Engineer: The surface in question is a patch of helix and loop, rich in acidic side chains, with some basic ones and a small greasy area between them. It belongs to phosphoribosylglycinamide formyltransferase from the Terrabacteria group, though the chain shown may be only one domain. The binder is a nanobody, and both chains are numbered sequentially.

Target sequence: MDVKYELKSLIAKKASSLKKVCEILGHRKNEQVSPNNITNKLRRKTIKFEEVQDILDVLDYHIEFVENKR

Starting nanobody: QVQLVESGGSLVQPGGSLRLSCAASGRTFILLRMGWFRQAPGKEREFVAAINLDLGSTNYADSAKGRFTLSRDNTKNTVYLQMNSLKPDDTAVYYCAAALRAGRYGSAEYYNYWGQGTQVTVSS

Structure prediction before any mutation:
């Protein structure tokens, strides 16, 4: 699983853009969120799990942990 | 902190209509989703409808689909549940709920804030 490609796919499914996602995040967090900073973190594989969760919230997705079957 | 206050619950005849309101106050900019659940006497609380506050998309329980419409007033942090073609089975306490994160919109455990509820009674 590649977080960069998965997020790109989900953004496309929602007919959105990373810029729009960052604008919504900035409003929700009451701070500036830079699309370039997020892009750099995705490219360098340094994005935090919690940052991915914040992006997914905007896209109306969430992460679930599913126990392996025996 | 967020507070939710429901209003609009009433006694109506079968076939009637009713509009519920839920006003959110406090740090409302942190909310992702607002929705409605209901609980009839002797039954578990069940999902009715929810709206994503960023995307505007709505989701409805099967029992509400086609009869209930969820909408919002972004300037007042208020959501509305328009209930048409009401049936006795719709009798319940209706609770407004709000979530901080995306999750299963139909599962009460994913909602962080709850109102006190407003009684809706559908009876002739």
């Amino acid at each position: 699983m590649d977080v960069k490609y998965e997020l790109k796919s989900l953004i496309a499914k929602k007919a959105s853009s990373l810029k729009k996602v960052c604008e919504i995040l900035g409003h929700r967090k009451n701070e500036q969120v830079s699309p370039n900073n997020i892009t750099n973190k995705l490219r360098r594989k340094t994005i935090k799990f919690e940052e991915v969760q914040d992006i997914l919230d905007v896209l109306d997705y969430h992460i679930e942990f599913v126990e392996n079957k025996r | 902190q967020v507070q939710l206050v429901e209003s609009g619950g009433s006694l109506v005849q079968p076939g009637g209509s009713l509009r519920l309101s839920c006003a959110a106050s406090g740090r409302t900019f942190i909310l992702l989703r607002m929705g409605w659940f209901r609980q009839a006497p002797g039954k578990e609380r069940e999902f009715v409808a929810a709206i994503n506050l960023d995307l505007g998309s709505t989701n409805y329980a099967d029992s509400a689909k086609g009869r209930f419409t969820l909408s919002r007033d972004n300037t007042k942090n208020t959501v509305y549940l328009q209930m048409n073609s009401l049936k006795p089975d719709d009798t319940a306490v209706y609770y407004c709920a709000a979530a901080l994160r995306a999750g299963r919109y139909g599962s009460a455990e994913y909602y962080n804030y709850w109102g006190q509820g407003t009684q809706v009674t559908v009876s002739s």

What holds the two together at the start?

Analyst: All structures and binding outcomes discussed here come from a structure prediction model, not from experiments. In the starting model, the binder's Arg33, Arg101 and Arg104 form salt bridges with acidic target residues: Asp60 for Arg33, Asp54 and Asp57 for Arg101, Glu64 for Arg104. Binder Asn52 hydrogen-bonds to target Asp60. Phe29 lies against target Arg28, Leu32 against target Asp57, and binder Asp54 against target Ile24. In CDR3, the backbones of Leu100 and Ala102 hydrogen-bond to target Arg28 and Asp57.

Engineer: Take F29L first. Phe29, in CDR1, rests on target Arg28. What does leucine do there?

Analyst: Computed binding stays about level, so the starting design remains the parent. Leu29 makes only slight contact with target His27 and Arg28. Elsewhere, binder Asp54 gains a salt bridge with target Arg28, and Arg101 hydrogen-bonds to the backbone of target Gln53. These polar gains may offset the lost aromatic contact.

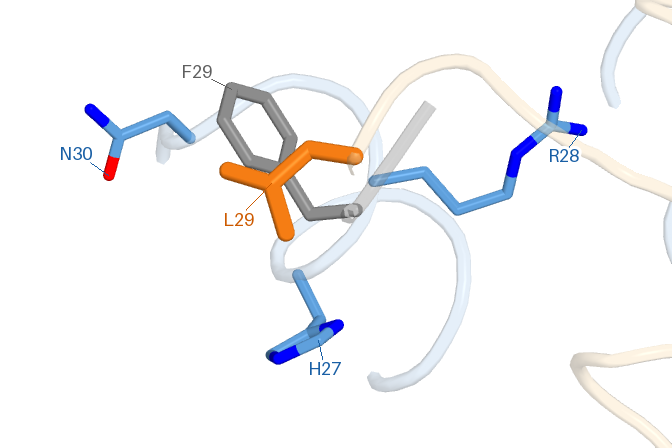
Close-up of F29L, with the old side chain gray, the new one orange, and target His27, Arg28 and Asn30 blue. Dashes in these pictures mark polar contacts in a single prediction; a bond that most other predictions lack is treated as absent in the text.

Engineer: Next is G103P in CDR3. Gly103 only grazes target His62. How does proline fare?

Analyst: This mutant is predicted to bind more weakly, and the parent stays. The model doesn't place Pro103 reliably, so the contacts give no explanation. Proline's rigidity may disturb the loop.

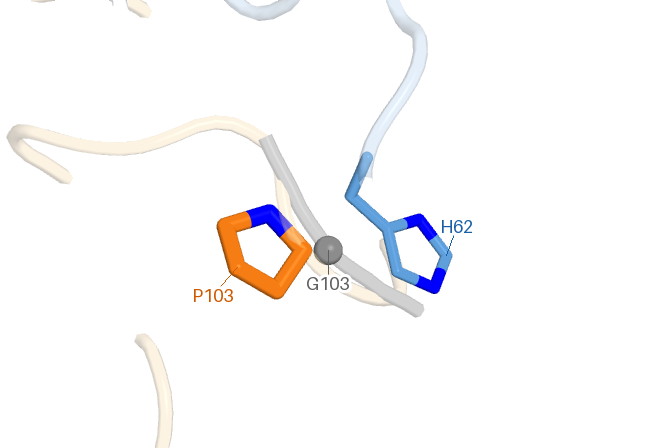
Close-up of G103P beside target His62.

Engineer: Now a double mutant, F29Y/R101Y. Phe29 covers target Arg28, while Arg101, in CDR3, bridges target Asp54 and Asp57. What happens with two tyrosines?

Analyst: The pair is computed to be unfavorable, and the parent is kept. Neither tyrosine has a dependable position in the model. Tyrosine can't replace arginine's positive charge, which may matter beside two aspartates, but this mutant alone can't divide the effect between its mutations.

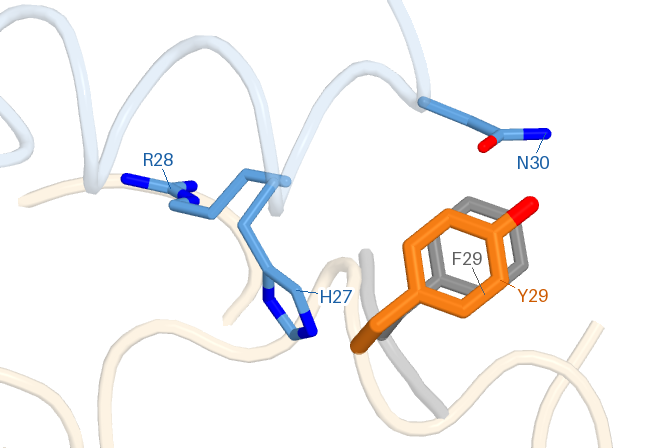
Close-up of F29Y from the double mutant, with target His27, Arg28 and Asn30.

Engineer: R101S changes Arg101 alone, removing the side chain that bridges target Asp54 and Asp57. Does binding hold?

Analyst: It is predicted to diminish binding, so the parent doesn't change. Ser101 isn't placed with confidence either. The likely reason is charge: serine is neutral and can't form a salt bridge with either aspartate.

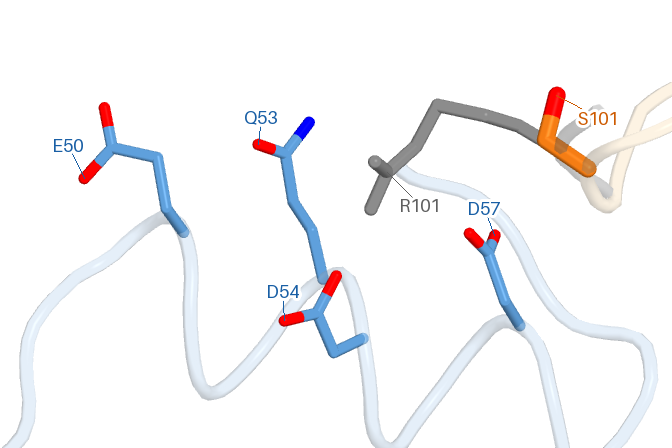
Close-up of R101S, with target Glu50, Gln53, Asp54 and Asp57.

Engineer: What about Y110H, late in CDR3? Tyr110 lightly touches target His62 and Glu64.

Analyst: Computed binding is essentially unchanged, and the parent stays. His110 keeps no lasting contact with the target. The tyrosine had little contact to lose, which may be why the mutation matters so little.

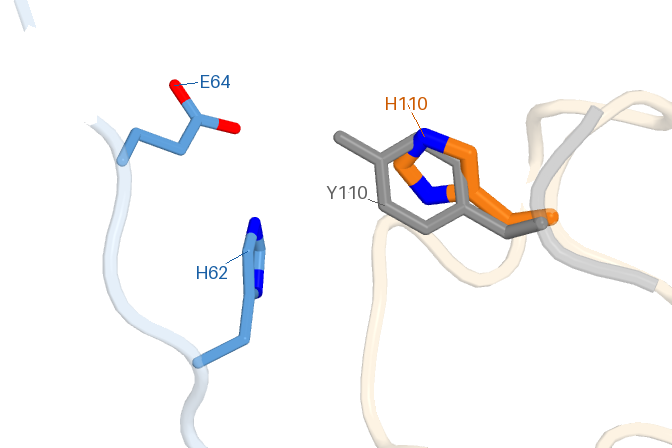
Close-up of Y110H near target His62 and Glu64.

Engineer: F29Y returns, this time in F29Y/S57Y. Phe29 sits on target Arg28; Ser57, in CDR2, just brushes target Asp60. What does this pair do?

Analyst: It is predicted to bind more tightly, and it becomes the new parent. Tyr29 still lies on target Arg28, and Tyr57 now covers target Lys14. Asn52 also rests against target Asp60, and binder Asp54 forms a salt bridge with target Arg28. Tyr57 may help by offering a broad aromatic surface where serine offered little, but the two mutations aren't separated.

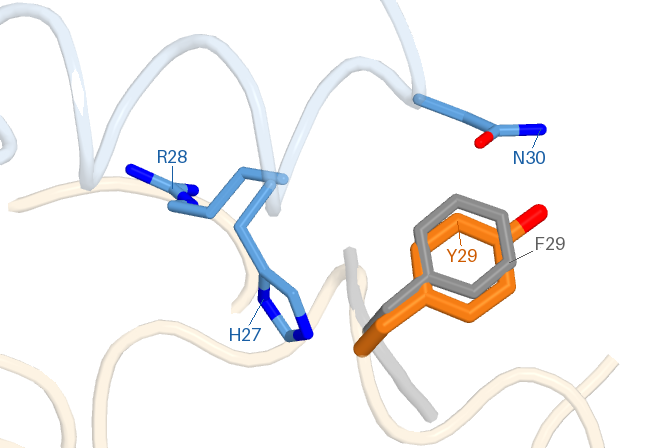
Close-up of F29Y from the double mutant, with target His27, Arg28 and Asn30.

Engineer: On that parent, R104N replaces the CDR3 arginine that forms a salt bridge with target Glu64. Can asparagine stand in?

Analyst: Computed binding goes down, and the parent is retained. Asn104 has only a light touch on target His62. Asparagine is polar but uncharged, so the loss of the salt bridge probably contributes.

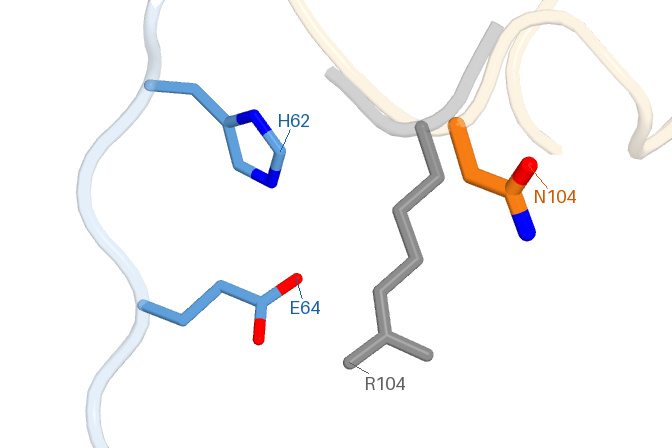
Close-up of R104N, with target His62 and Glu64.

Engineer: L31W/L55G changes two loops. Leu31, in CDR1, has no steady target contact; Leu55, in CDR2, lies against target Leu59. What is the result?

Analyst: The mutant is predicted to bind much more weakly, and the parent stands. The model gives no trustworthy position for either new residue. Glycine has no side chain to cover target Leu59, a plausible part of the loss, though the share due to L31W is unknown.

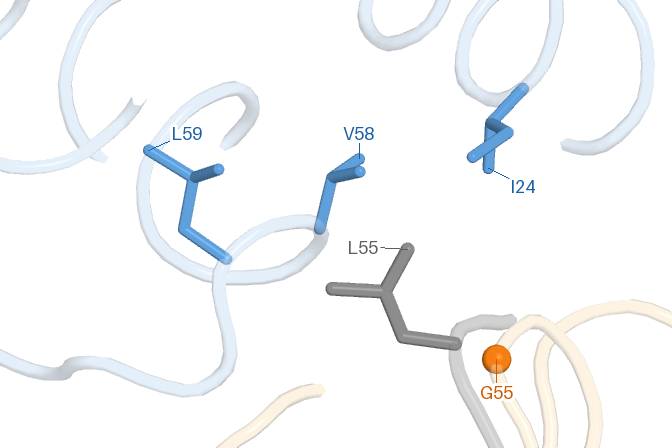
Close-up of L55G, with the mutant laid onto the earlier design's pose, and target Ile24, Val58 and Leu59.

Engineer: L32D puts a charge in CDR1, where Leu32 contacts target Arg28 and Asp57. Is that an improvement?

Analyst: It is predicted to be neutral overall, so the parent carries on. Asp32 forms a salt bridge with target Arg28 but also lies against target Asp57, which has the same charge. That attraction and repulsion may roughly cancel. Around it, Asn52 hydrogen-bonds to the backbone of target Asp57, and binder Asp54 and Leu55 reach target Val58. Leu100 loses its backbone hydrogen bond to target Arg28, and Ala102 its contact with target Asp60.

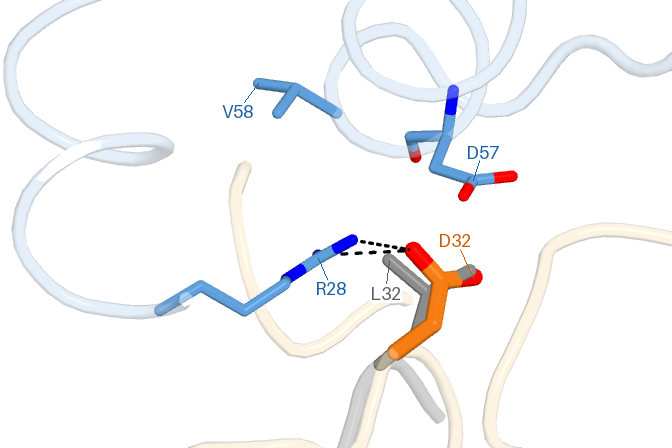
Close-up of L32D, with target Arg28, Asp57 and Val58.

Engineer: And L31R? Leu31 has no settled contact with the target in this parent.

Analyst: This mutation is computed to be unfavorable, and the parent remains. Arg31 comes only marginally close to target Arg28, and Tyr29 loses its place on that residue. Two positive charges near each other may be unwelcome. Asn52 gains a hydrogen bond to the backbone of target Val58, while Leu55 moves from target Leu59 to Lys20 and Ile24.

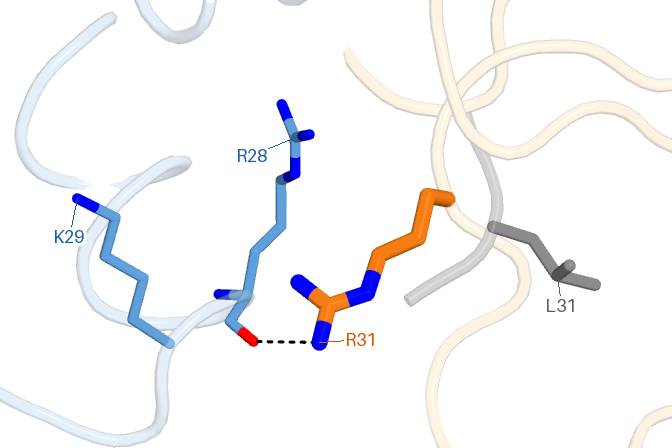
Close-up of L31R, with target Arg28 and Lys29.

Engineer: Back to position 32, with L32V. Leu32 touches target Arg28 and Asp57. What does the shorter valine do?

Analyst: It is predicted to boost binding by a large margin, and this mutant becomes the parent. Val32 keeps its contact with target Asp57 but leaves Arg28. Asn52 hydrogen-bonds to the backbone of target Asp57, binder Asp54 and Leu55 meet target Val58, and Leu100 loses its backbone hydrogen bond to target Arg28. Those changes also appear with Asp32, which brought no gain, so they don't explain the jump. A smaller, uncharged side chain may simply suit the spot better.

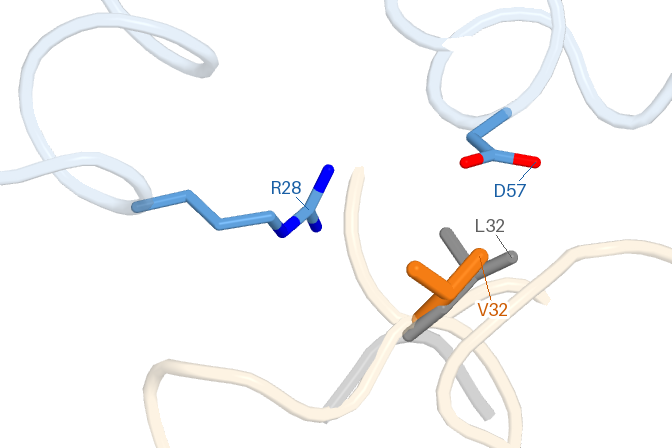
Close-up of L32V, with target Arg28 and Asp57.

Engineer: L55F enlarges a CDR2 side chain that lies against target Val58 and Leu59. Does more greasy surface help?

Analyst: Computed binding drops sharply, so the parent is unchanged. Phe55 contacts target Lys20, Ile24 and Val58 but no longer Leu59, while Tyr57 gains contact with target Asp60. The contact pattern doesn't account for so large a loss; the bulkier ring may fit poorly.

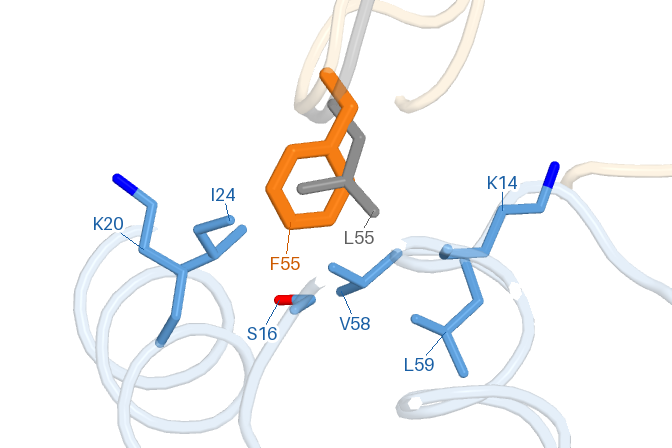
Close-up of L55F, with target Lys14, Ser16, Lys20, Ile24, Val58 and Leu59.

Engineer: Y29L/L55F pairs that phenylalanine with a CDR1 change. Tyr29 makes only slight contact with target His27 and Arg28 in this parent, and Leu55 covers target Val58 and Leu59. What comes of it?

Analyst: The double mutant is predicted to bind far more weakly, and the parent holds. Leu29 rests on target His27, and Phe55 again meets target Lys20, Ile24 and Val58. Asn52 gains a hydrogen bond to target Asp60 and Tyr57 touches that residue, while binder Asp54 leaves target Val58. Since L55F alone is already very unfavorable, it may account for much of this; the effect of Y29L can't be read separately.

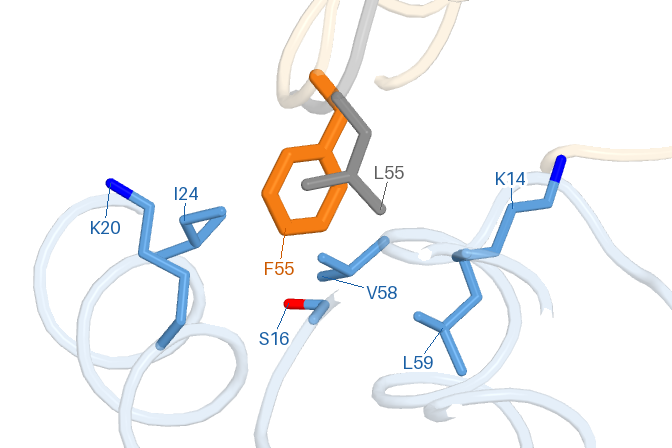
Close-up of L55F from the double mutant, with target Lys14, Ser16, Lys20, Ile24, Val58 and Leu59.

Engineer: L100P is another CDR3 proline. Leu100 only skims target Asp57. What changes?

Analyst: Binding is predicted to weaken, and the parent stays in place. Pro100 touches target Asp57 just as lightly as leucine did. Asn52 gains a hydrogen bond to target Asp60, but Arg104 no longer lies against target Glu64. With the local contact unchanged, proline's effect on the loop's shape is a possible cause.

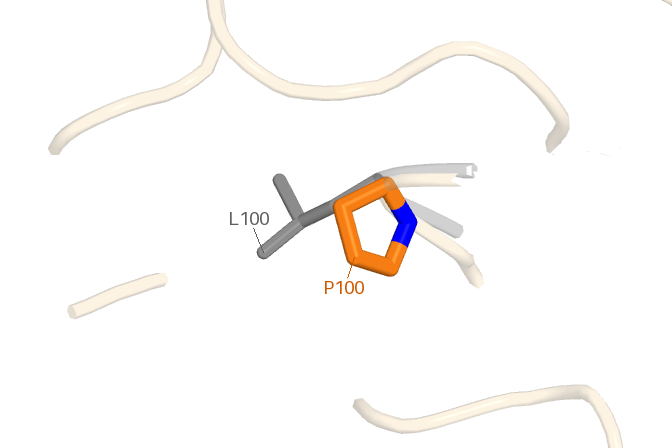
Close-up of L100P, with no target residue close enough to be drawn.

Engineer: D54G removes a CDR2 side chain that lies against target Ile24 and Val58 and forms a salt bridge with target Arg28. How does the mutant do without it?

Analyst: It is predicted to bind more tightly, and it becomes the parent. Gly54 has only faint contact with target Ile24 and Arg28. Val32 now also reaches target Arg28, Asn52 hydrogen-bonds to target Asp60, and Leu55 meets target Lys20. Against that, Leu55 leaves target Leu59, Gly103 loses a backbone hydrogen bond to target His62, and Arg104 loses contact with target Glu64. The tally doesn't settle the reason; the small glycine may let its neighbors settle better.

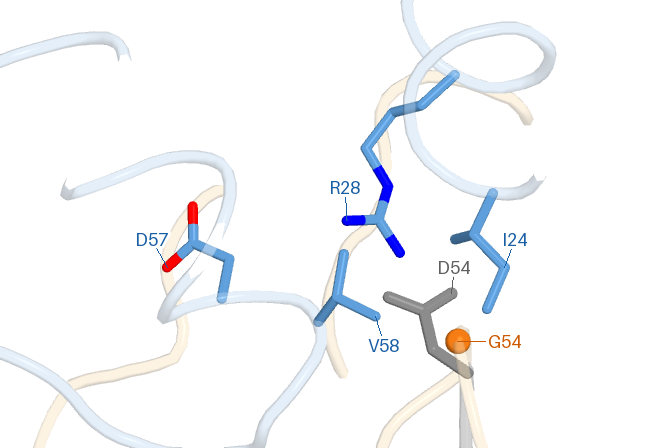
Close-up of D54G, with target Ile24, Arg28, Asp57 and Val58.

Engineer: Y57L/R101S touches both CDR2 and CDR3. Tyr57 hydrogen-bonds to the backbone of target Lys14 and covers Lys14, Leu59 and Asp60; Arg101 bridges target Asp54 and Asp57. What follows?

Analyst: Computed binding falls, and the parent is kept. Leu57 retains only target Lys14, Ser101 just grazes target Asp57, and Leu55 regains target Leu59. Loss of arginine's charge is a likely contributor, since R101S alone was unfavorable in the starting design. The part played by Y57L remains open.

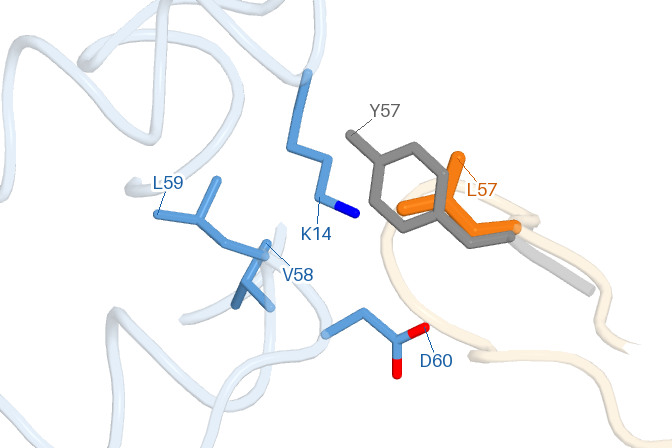
Close-up of Y57L from the double mutant, with target Lys14, Val58, Leu59 and Asp60.

Engineer: Which design comes out on top overall?

Analyst: The D54G mutant, which carries F29Y, L32V, D54G and S57Y together. It is predicted to bind much more tightly than the starting nanobody, and its interface is modelled with confidence.

Final nanobody: QVQLVESGGSLVQPGGSLRLSCAASGRTYILVRMGWFRQAPGKEREFVAAINLGLGYTNYADSAKGRFTLSRDNTKNTVYLQMNSLKPDDTAVYYCAAALRAGRYGSAEYYNYWGQGTQVTVSS

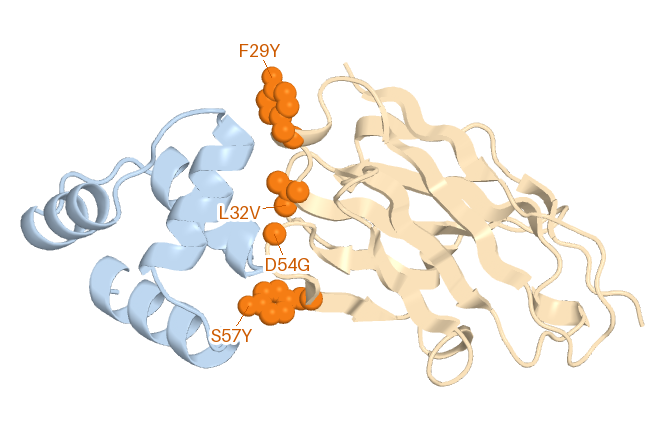
The whole final complex, with the target pale blue, the binder pale orange, and the side chains that differ from the start as orange spheres.

Engineer: So what does this target want from a binder?

Analyst: The predictions favor positive charge in CDR3 facing the acidic patch. Arg101 pairs with target Asp54 and Asp57, Arg104 with Glu64, and neutral replacements at either position go with weaker computed binding. Arg33, in CDR1, makes a similar salt bridge with target Asp60, though no mutation tests it.

In CDR2, they favor a mid-sized greasy residue at 55: leucine suits the area around target Lys20, Ile24 and Val58, while phenylalanine costs a lot. Glycine there also does badly, but only alongside L31W. Position 57 appears to suit tyrosine, which covers target Lys14, Leu59 and Asp60, and position 54 favors glycine over aspartate. Asn52 and Asn59 add hydrogen bonds to target Asp60, both untested by mutation.

In CDR1, a small, uncharged valine at 32 is favored over leucine or aspartate. Tyrosine at 29 belongs to the best design, but its own contribution is unresolved, because it arrived with S57Y and leucine there was neutral in the starting design.

What to avoid, on these predictions, is proline at 100 or 103, arginine at 31 near target Arg28, and any trade of Arg101 or Arg104 for an uncharged residue. Position 110 looks tolerant, at least of histidine. Whether any of these designs binds in reality remains unknown.